# Fitting a helical minibinder to Spx

The starting design was a 64-residue minibinder that rested its first and third helices against the regulatory protein Spx from Bacillota.

Starting binder: QYLSEDEIDDLIDIIYKRYEQLEEAGQLDEKVIARVIQEYLEGANIDPAELESIIDNLMMAFLQ

Spx target: MKLICYKKCTTCKGVEKMLEEKNISYEYRDIKEDNPSADEIQDWHEKTELPIKRFFNTSGKIYRENNIKDKLTEMTNEEAYDLLATDGMLVKRPILFTDDGEIFVGPDVKKYIESL

The predicted pose of the binder on its target:
Amino acid sequence: MKLICYKKCTTCKGVEKMLEEKNISYEYRDIKEDNPSADEIQDWHEKTELPIKRFFNTSGKIYRENNIKDKLTEMTNEEAYDLLATDGMLVKRPILFTDDGEIFVGPDVKKYIESL
Amino acid sequence: QYLSEDEIDDLIDIIYKRYEQLEEAGQLDEKVIARVIQEYLEGANIDPAELESIIDNLMMAFLQ
Repeated sequence: MKLICYKKCTTCKGVEKMLEEKNISYEYRDIKEDNPSADEIQDWHEKTELPIKRFFNTSGKIYRENNIKDKLTEMTNEEAYDLLATDGMLVKRPILFTDDGEIFVGPDVKKYIESL
Repeated sequence: QYLSEDEIDDLIDIIYKRYEQLEEAGQLDEKVIARVIQEYLEGANIDPAELESIIDNLMMAFLQ
């Protein structure tokens, strides 16, 4: 499995602990130090078929201070991918990639791991 | 039944405004931040997995 998260986040530590308790091997990618590209966001968006808003960290400072909620209704998908690629702290975390090619975003990650 | 996305957004905006008031008054420390977040989120019917993420983001925003 591959996990994208933020090292200093309690949610991230909780997800890592859950995987480790279940003896699940995973690669870790830090969302701030190794932020997703626009092409990666596009690929994940297309594969998951989730609303693009689900890829935004909507409770985060950047999202709130820039009024992205209102701007998002007027964005194309391409514009949203480019915006998400500007700063990893704007991207929703955690993101879990299974060996079978499934992608879980945000609260769905813990729910998936609990089901194992 | 959990709060809607819009209801959650409104609640988070209220918390950000309260934080700004405390910061301007020089009354901000880690215990005060935690209490403010708890006061507004306590009893709110938010999906527990989403709630955890909201608290993490608020703590990071207010402690940095």

Helix 1 presented acidic side chains to the target's Lys53 and Arg64. Helix 3 reached from target Pro107 and Lys92 to Cys9, Thr10 and Thr11, and both helices touched target Ser59. All structures and binding effects here were computed, not measured, and reflect a prediction model's assessment of the interface.

## Helix 1 and its basic neighbors

Trial 1 made p.Asp9Tyr, replacing an aspartate that formed salt bridges with target Lys53 and Arg64, made a backbone hydrogen bond to Arg64 and lay against Lys69. The predicted loss was large. The binder could not be placed reliably, perhaps because a neutral ring cannot replace those charge pairs.

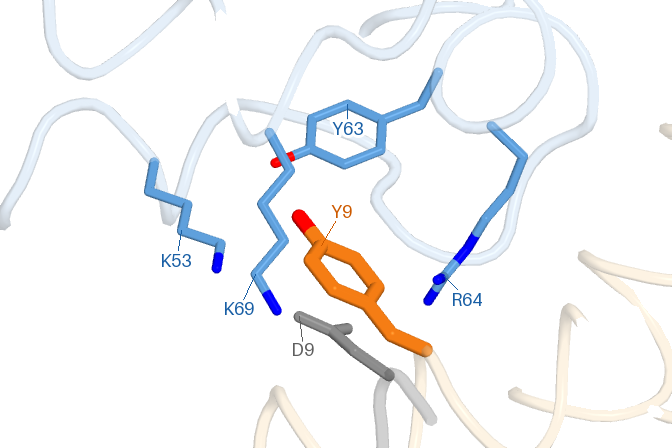
Binder p.Asp9Tyr is overlaid on the earlier pose, with the old side chain gray, the new one orange, and target Lys53, Tyr63, Arg64 and Lys69 blue. Each close-up shows one of several predicted models, with close polar atoms joined by dashes; the description keeps to bonds found in a majority of the models.

Trial 2 changed the same salt-bridging residue with p.Asp9Gln. It scored far below the starting design, again without a dependable pose. Glutamine can still hydrogen-bond, so the two trials suggested that the negative charge mattered.

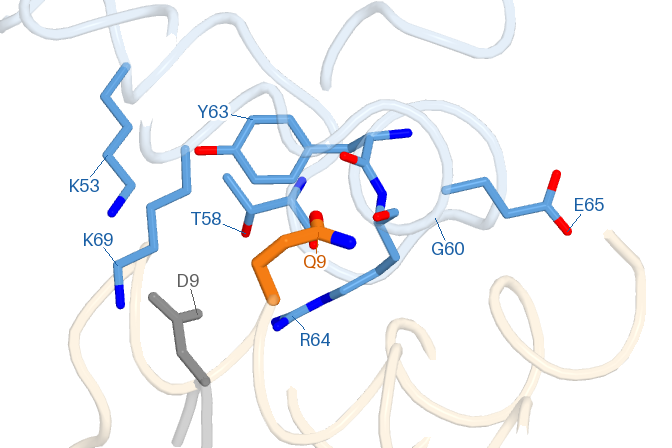
Binder p.Asp9Gln is overlaid on the earlier pose near target Lys53, Arg64 and Lys69.

## Around target Ser59 and the interface edges

In trial 3, p.Ile54Gln replaced a helix 3 residue that sat against target Ser59. The modelled interaction became much weaker. No clear binding arrangement emerged, possibly because a polar amide suited this packing position poorly.

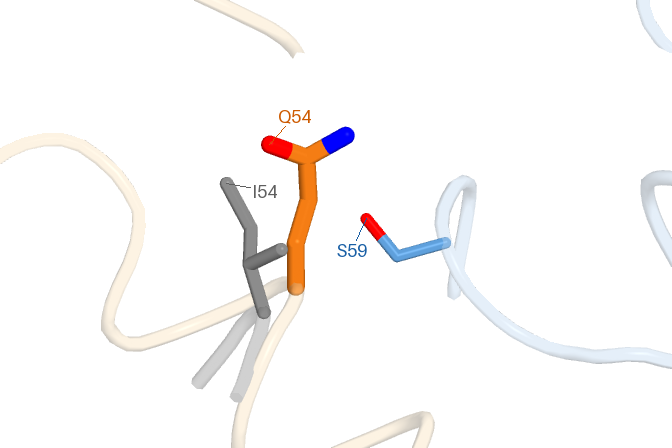
Binder p.Ile54Gln is shown beside target Ser59.

Trial 4 put p.Ile54Leu at that same contact. This was a far poorer predicted binder, and its placement was uncertain. Leucine matches isoleucine in size and greasiness but branches farther from the backbone, so shape probably counted too.

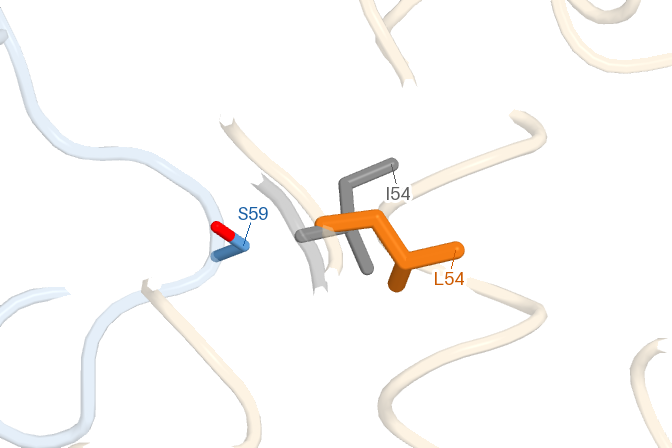
Binder p.Ile54Leu is superimposed on the earlier pose beside target Ser59.

Trial 5 introduced p.Asp10Ala at a helix 1 position with no consistent target partner. Predicted binding was essentially unchanged, and the change was not kept. Alanine found no partner either. Elsewhere, helix 3 gained contacts with target Cys9, Thr10 and Lys61, while binder Asp9 lost its bridge to target Lys53.

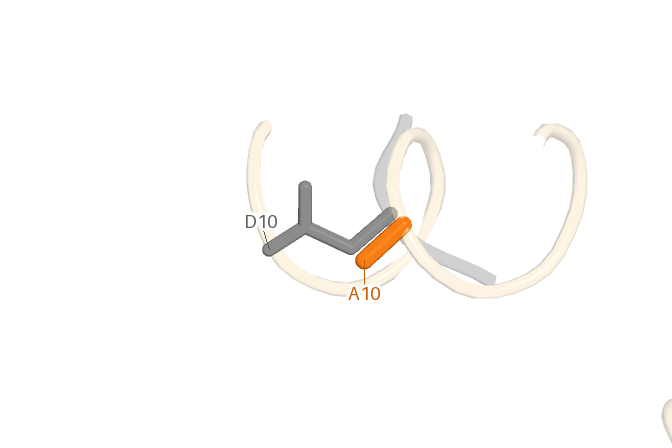
Binder p.Asp10Ala is shown with no target residue near enough to draw.

Trial 6 combined p.Tyr16Asn and p.Asn57Val. Binder Tyr16 had hydrogen-bonded to the backbone of target Ser59 and leaned on Arg64. Binder Asn57 had hydrogen-bonded to the target's Asn57, Ser59 and Arg93, and nestled against Ser59 and Gly60. The pair was predicted to weaken binding greatly, leaving no trustworthy pose. Losing either the ring or the polar network could have been responsible.

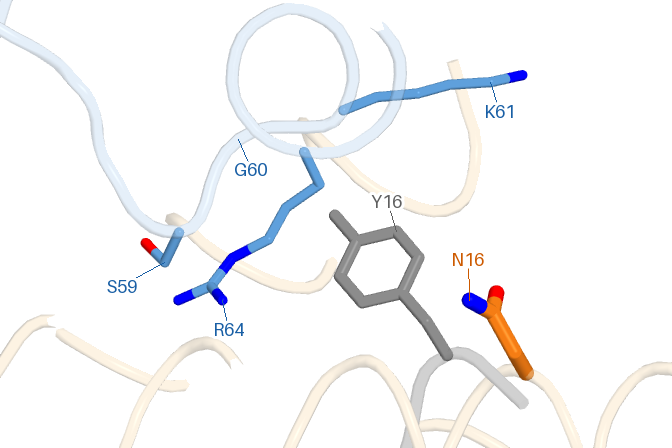
Binder p.Tyr16Asn is overlaid on the earlier pose near target Ser59, Gly60, Lys61 and Arg64.

Trial 7 altered the isoleucine against target Ser59 with p.Ile54Thr. A large predicted loss followed, and the docking was unresolved. Threonine keeps the branch near the backbone but is smaller and polar, so branching alone seemed insufficient.

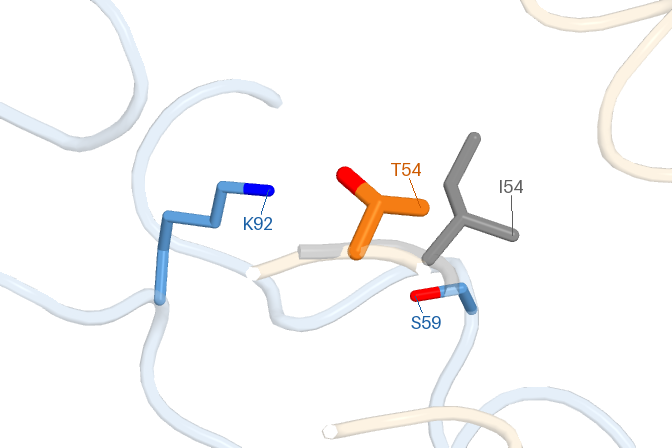
Binder p.Ile54Thr is superimposed on the earlier pose near target Ser59 and Lys92.

Trial 8 made p.Ala61Tyr near the end of helix 3, where alanine only grazed target Lys61. It scored below the starting design. The tyrosine did settle against that lysine, so the contacts did not explain the loss.

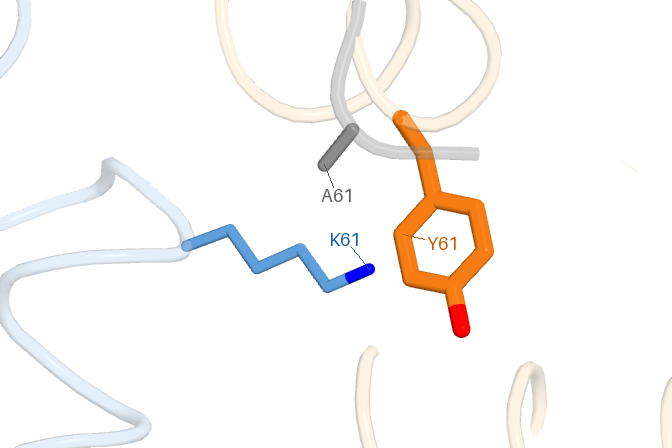
Binder p.Ala61Tyr is shown beside target Lys61.

Trial 9 paired p.Ile12Gln with p.Asp56Leu. The isoleucine had rested on target Ser59 and Arg64, while the aspartate touched target Cys9 and Thr10 and hydrogen-bonded to Thr11's backbone and side chain. The modelled interaction weakened sharply, with no reliable placement. Glutamine made a nonpolar contact polar, and leucine's side chain cannot accept hydrogen bonds, so either change might have hurt.

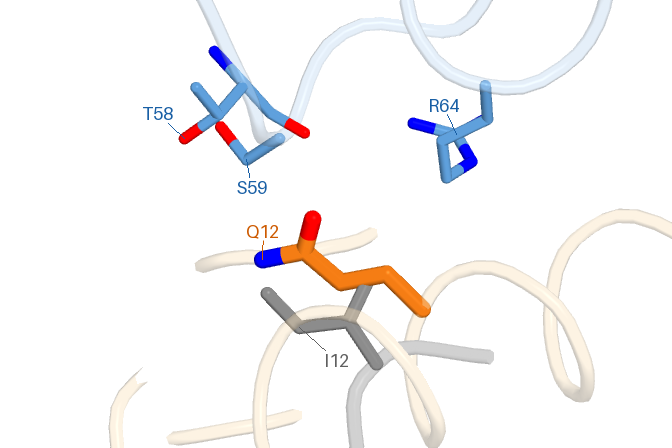
Binder p.Ile12Gln is shown with target Thr58, Ser59 and Arg64.

## Along helix 1 and the end of helix 3

Trial 10 introduced p.Asp6Val where the aspartate just brushed target Lys69. It gave a predicted gain and became the best design so far. Valine made no lasting target contact, although distant binder Ala61 gained a backbone hydrogen bond to target Lys61. The benefit was presumably indirect.

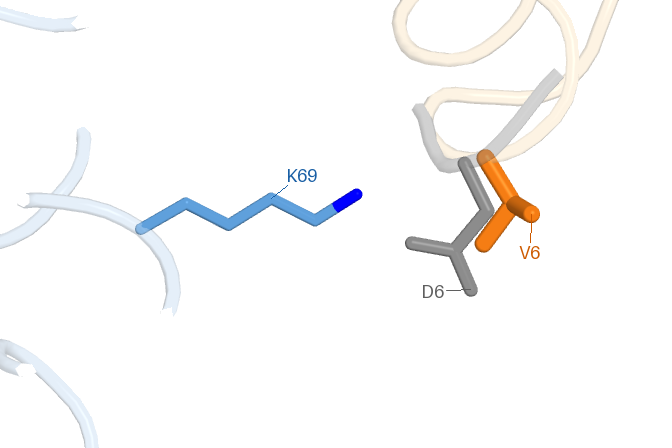
Binder p.Asp6Val is shown near target Lys69.

Trial 11 added p.Tyr16Trp and p.Met60Ile to that design. The tyrosine had hydrogen-bonded to the backbones of target Ser59 and Lys61 and lain against Lys61 and Arg64, while the methionine touched target Tyr6. The result was a better predicted binder, and both changes were carried forward.

Binder Trp16 kept the bond to target Ser59 and covered Gly60, Lys61 and Arg64, while binder Ile60 still met target Tyr6. The charge pairs also shifted: binder Asp10 and Asp13 gained bridges to target Lys69, and binder Glu20 to target Arg64, which binder Asp9 and Ile12 no longer touched. The broader ring may have seated helix 1 better, but neither change was tested alone.

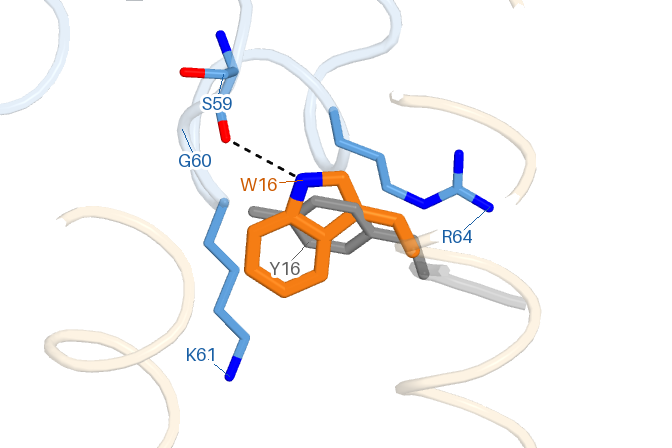
Binder p.Tyr16Trp is shown with target Ser59, Gly60, Lys61 and Arg64.

Trial 12 made p.Val6Asp and p.Met59Gly, at positions without persistent target contacts. It scored far below the best design so far. The restored aspartate bridged to target Lys53, while binder Glu5 lost that lysine and binder Glu52 lost target Thr11. Glycine stayed clear of the target but may have destabilized helix 3. The reversal at position 6 could also have contributed, given trial 10.

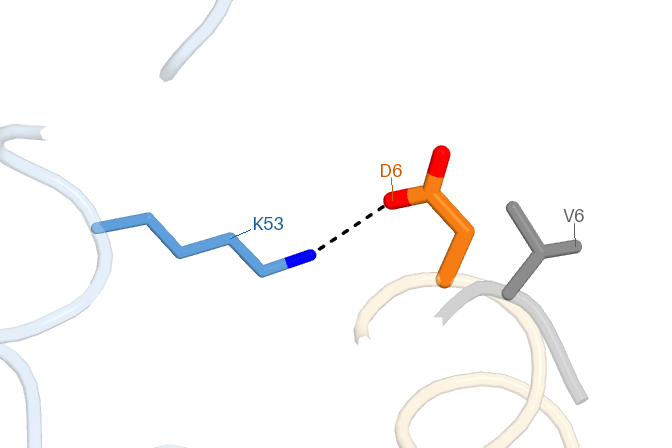
Binder p.Val6Asp is shown beside target Lys53.

## The middle of helix 3

Trial 13 applied p.Ile54Thr to the updated design, where the isoleucine still lay against target Ser59. The predicted loss was again large. Threonine scarcely reached the serine, and binder Trp16 and Asn57 both lost contact with target Gly60. The isoleucine therefore appeared to support packing by both helices.

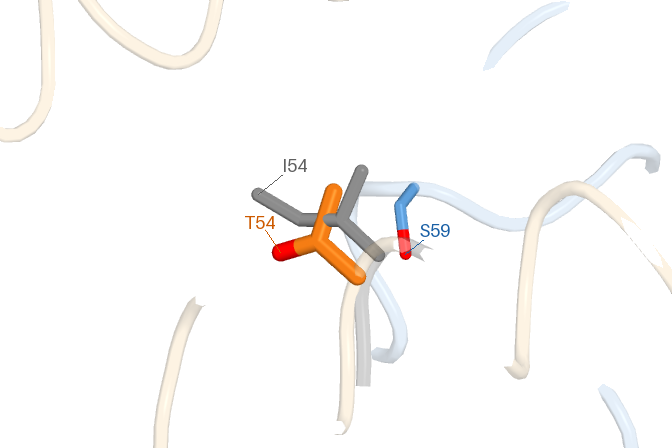
Binder p.Ile54Thr is shown beside target Ser59.

In trial 14, p.Ser53Ile replaced a serine hydrogen-bonded to target Lys92. The modelled interaction got stronger, making this the best design so far. Isoleucine fitted against target Lys92, Gly106 and Pro107, and binder Glu50 also gained contact with that proline. Covering the proline ring and the lysine's hydrocarbon stem probably outweighed the lost hydrogen bond.

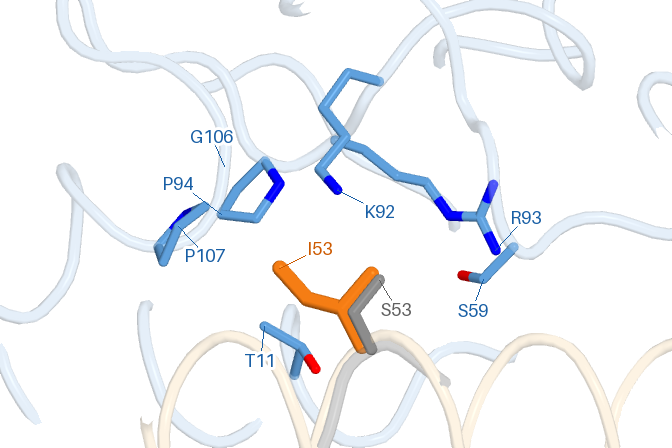
Binder p.Ser53Ile is shown among target residues including Lys92, Gly106 and Pro107.

## Opposite target Arg64 and Lys69

Trial 15 made p.Asp13Ser, at an aspartate bridging target Arg64 and Lys69. This was predicted to weaken binding severely. No convincing pose remained, likely because a short, neutral serine could not hold the two basic side chains.

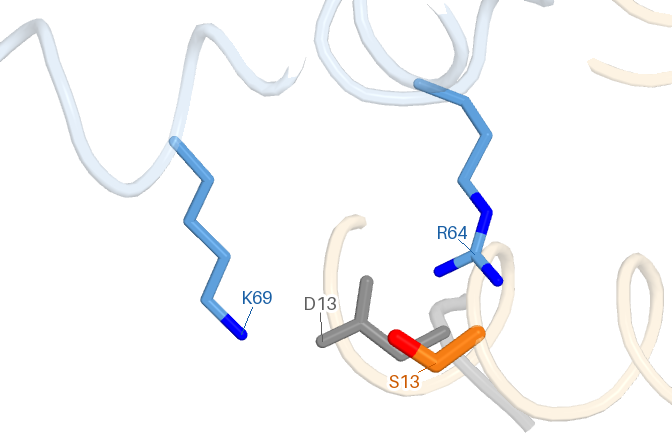
Binder p.Asp13Ser is overlaid on the earlier pose near target Arg64 and Lys69.

Trial 16 combined p.Asp10Ala and p.Glu23Gln. The aspartate now paired with target Lys69, whereas the glutamate only skimmed target Lys61. The variant scored far below the best design so far. Neither new residue held a target contact. Binder Trp16, Glu20 and Asp56 also lost bonds to target Ser59, Arg64 and Thr10, respectively. The alanine had been harmless in trial 5, so Asp10 may have become important once it formed a salt bridge, though p.Glu23Gln could not be ruled out.

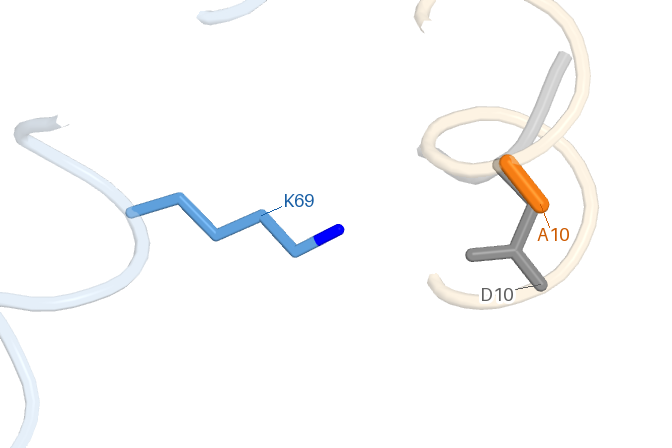
Binder p.Asp10Ala is shown near target Lys69.

## The interface as a whole

The overall best design came from trial 14. It carried p.Asp6Val, p.Tyr16Trp, p.Ser53Ile and p.Met60Ile, scored far above the start and had a confidently predicted interface.

Final binder: QYLSEVEIDDLIDIIWKRYEQLEEAGQLDEKVIARVIQEYLEGANIDPAELEIIIDNLMIAFLQ

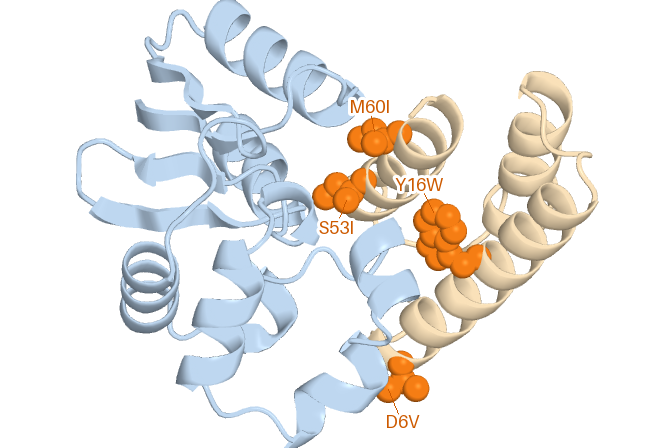
The final complex is shown with the target pale blue, the binder pale orange and the changed side chains as orange spheres.

The predictions favored an acidic helix 1 facing the target's Lys53, Arg64 and Lys69. The evidence was clearest for binder Asp9 and Asp13, with Glu5, Asp10 and Glu20 supplying further bridges. At peripheral position 6, however, valine was preferred to aspartate.

Around target Ser59, the favored binder had a large aromatic at 16, isoleucine specifically at 54, and hydrogen-bonding asparagine at 57. It also placed nonpolar Ile53 against target Pro107, Asp56 against target Thr10 and Thr11, and isoleucines at 12 and 60. Positions 12, 16, 56, 57 and 60 were only changed in pairs, so their individual requirements remained less certain.

The predictions argued against neutralizing the bridging aspartates, reshaping binder position 54 even conservatively, putting tyrosine at 61 and, more tentatively, introducing glycine into helix 3.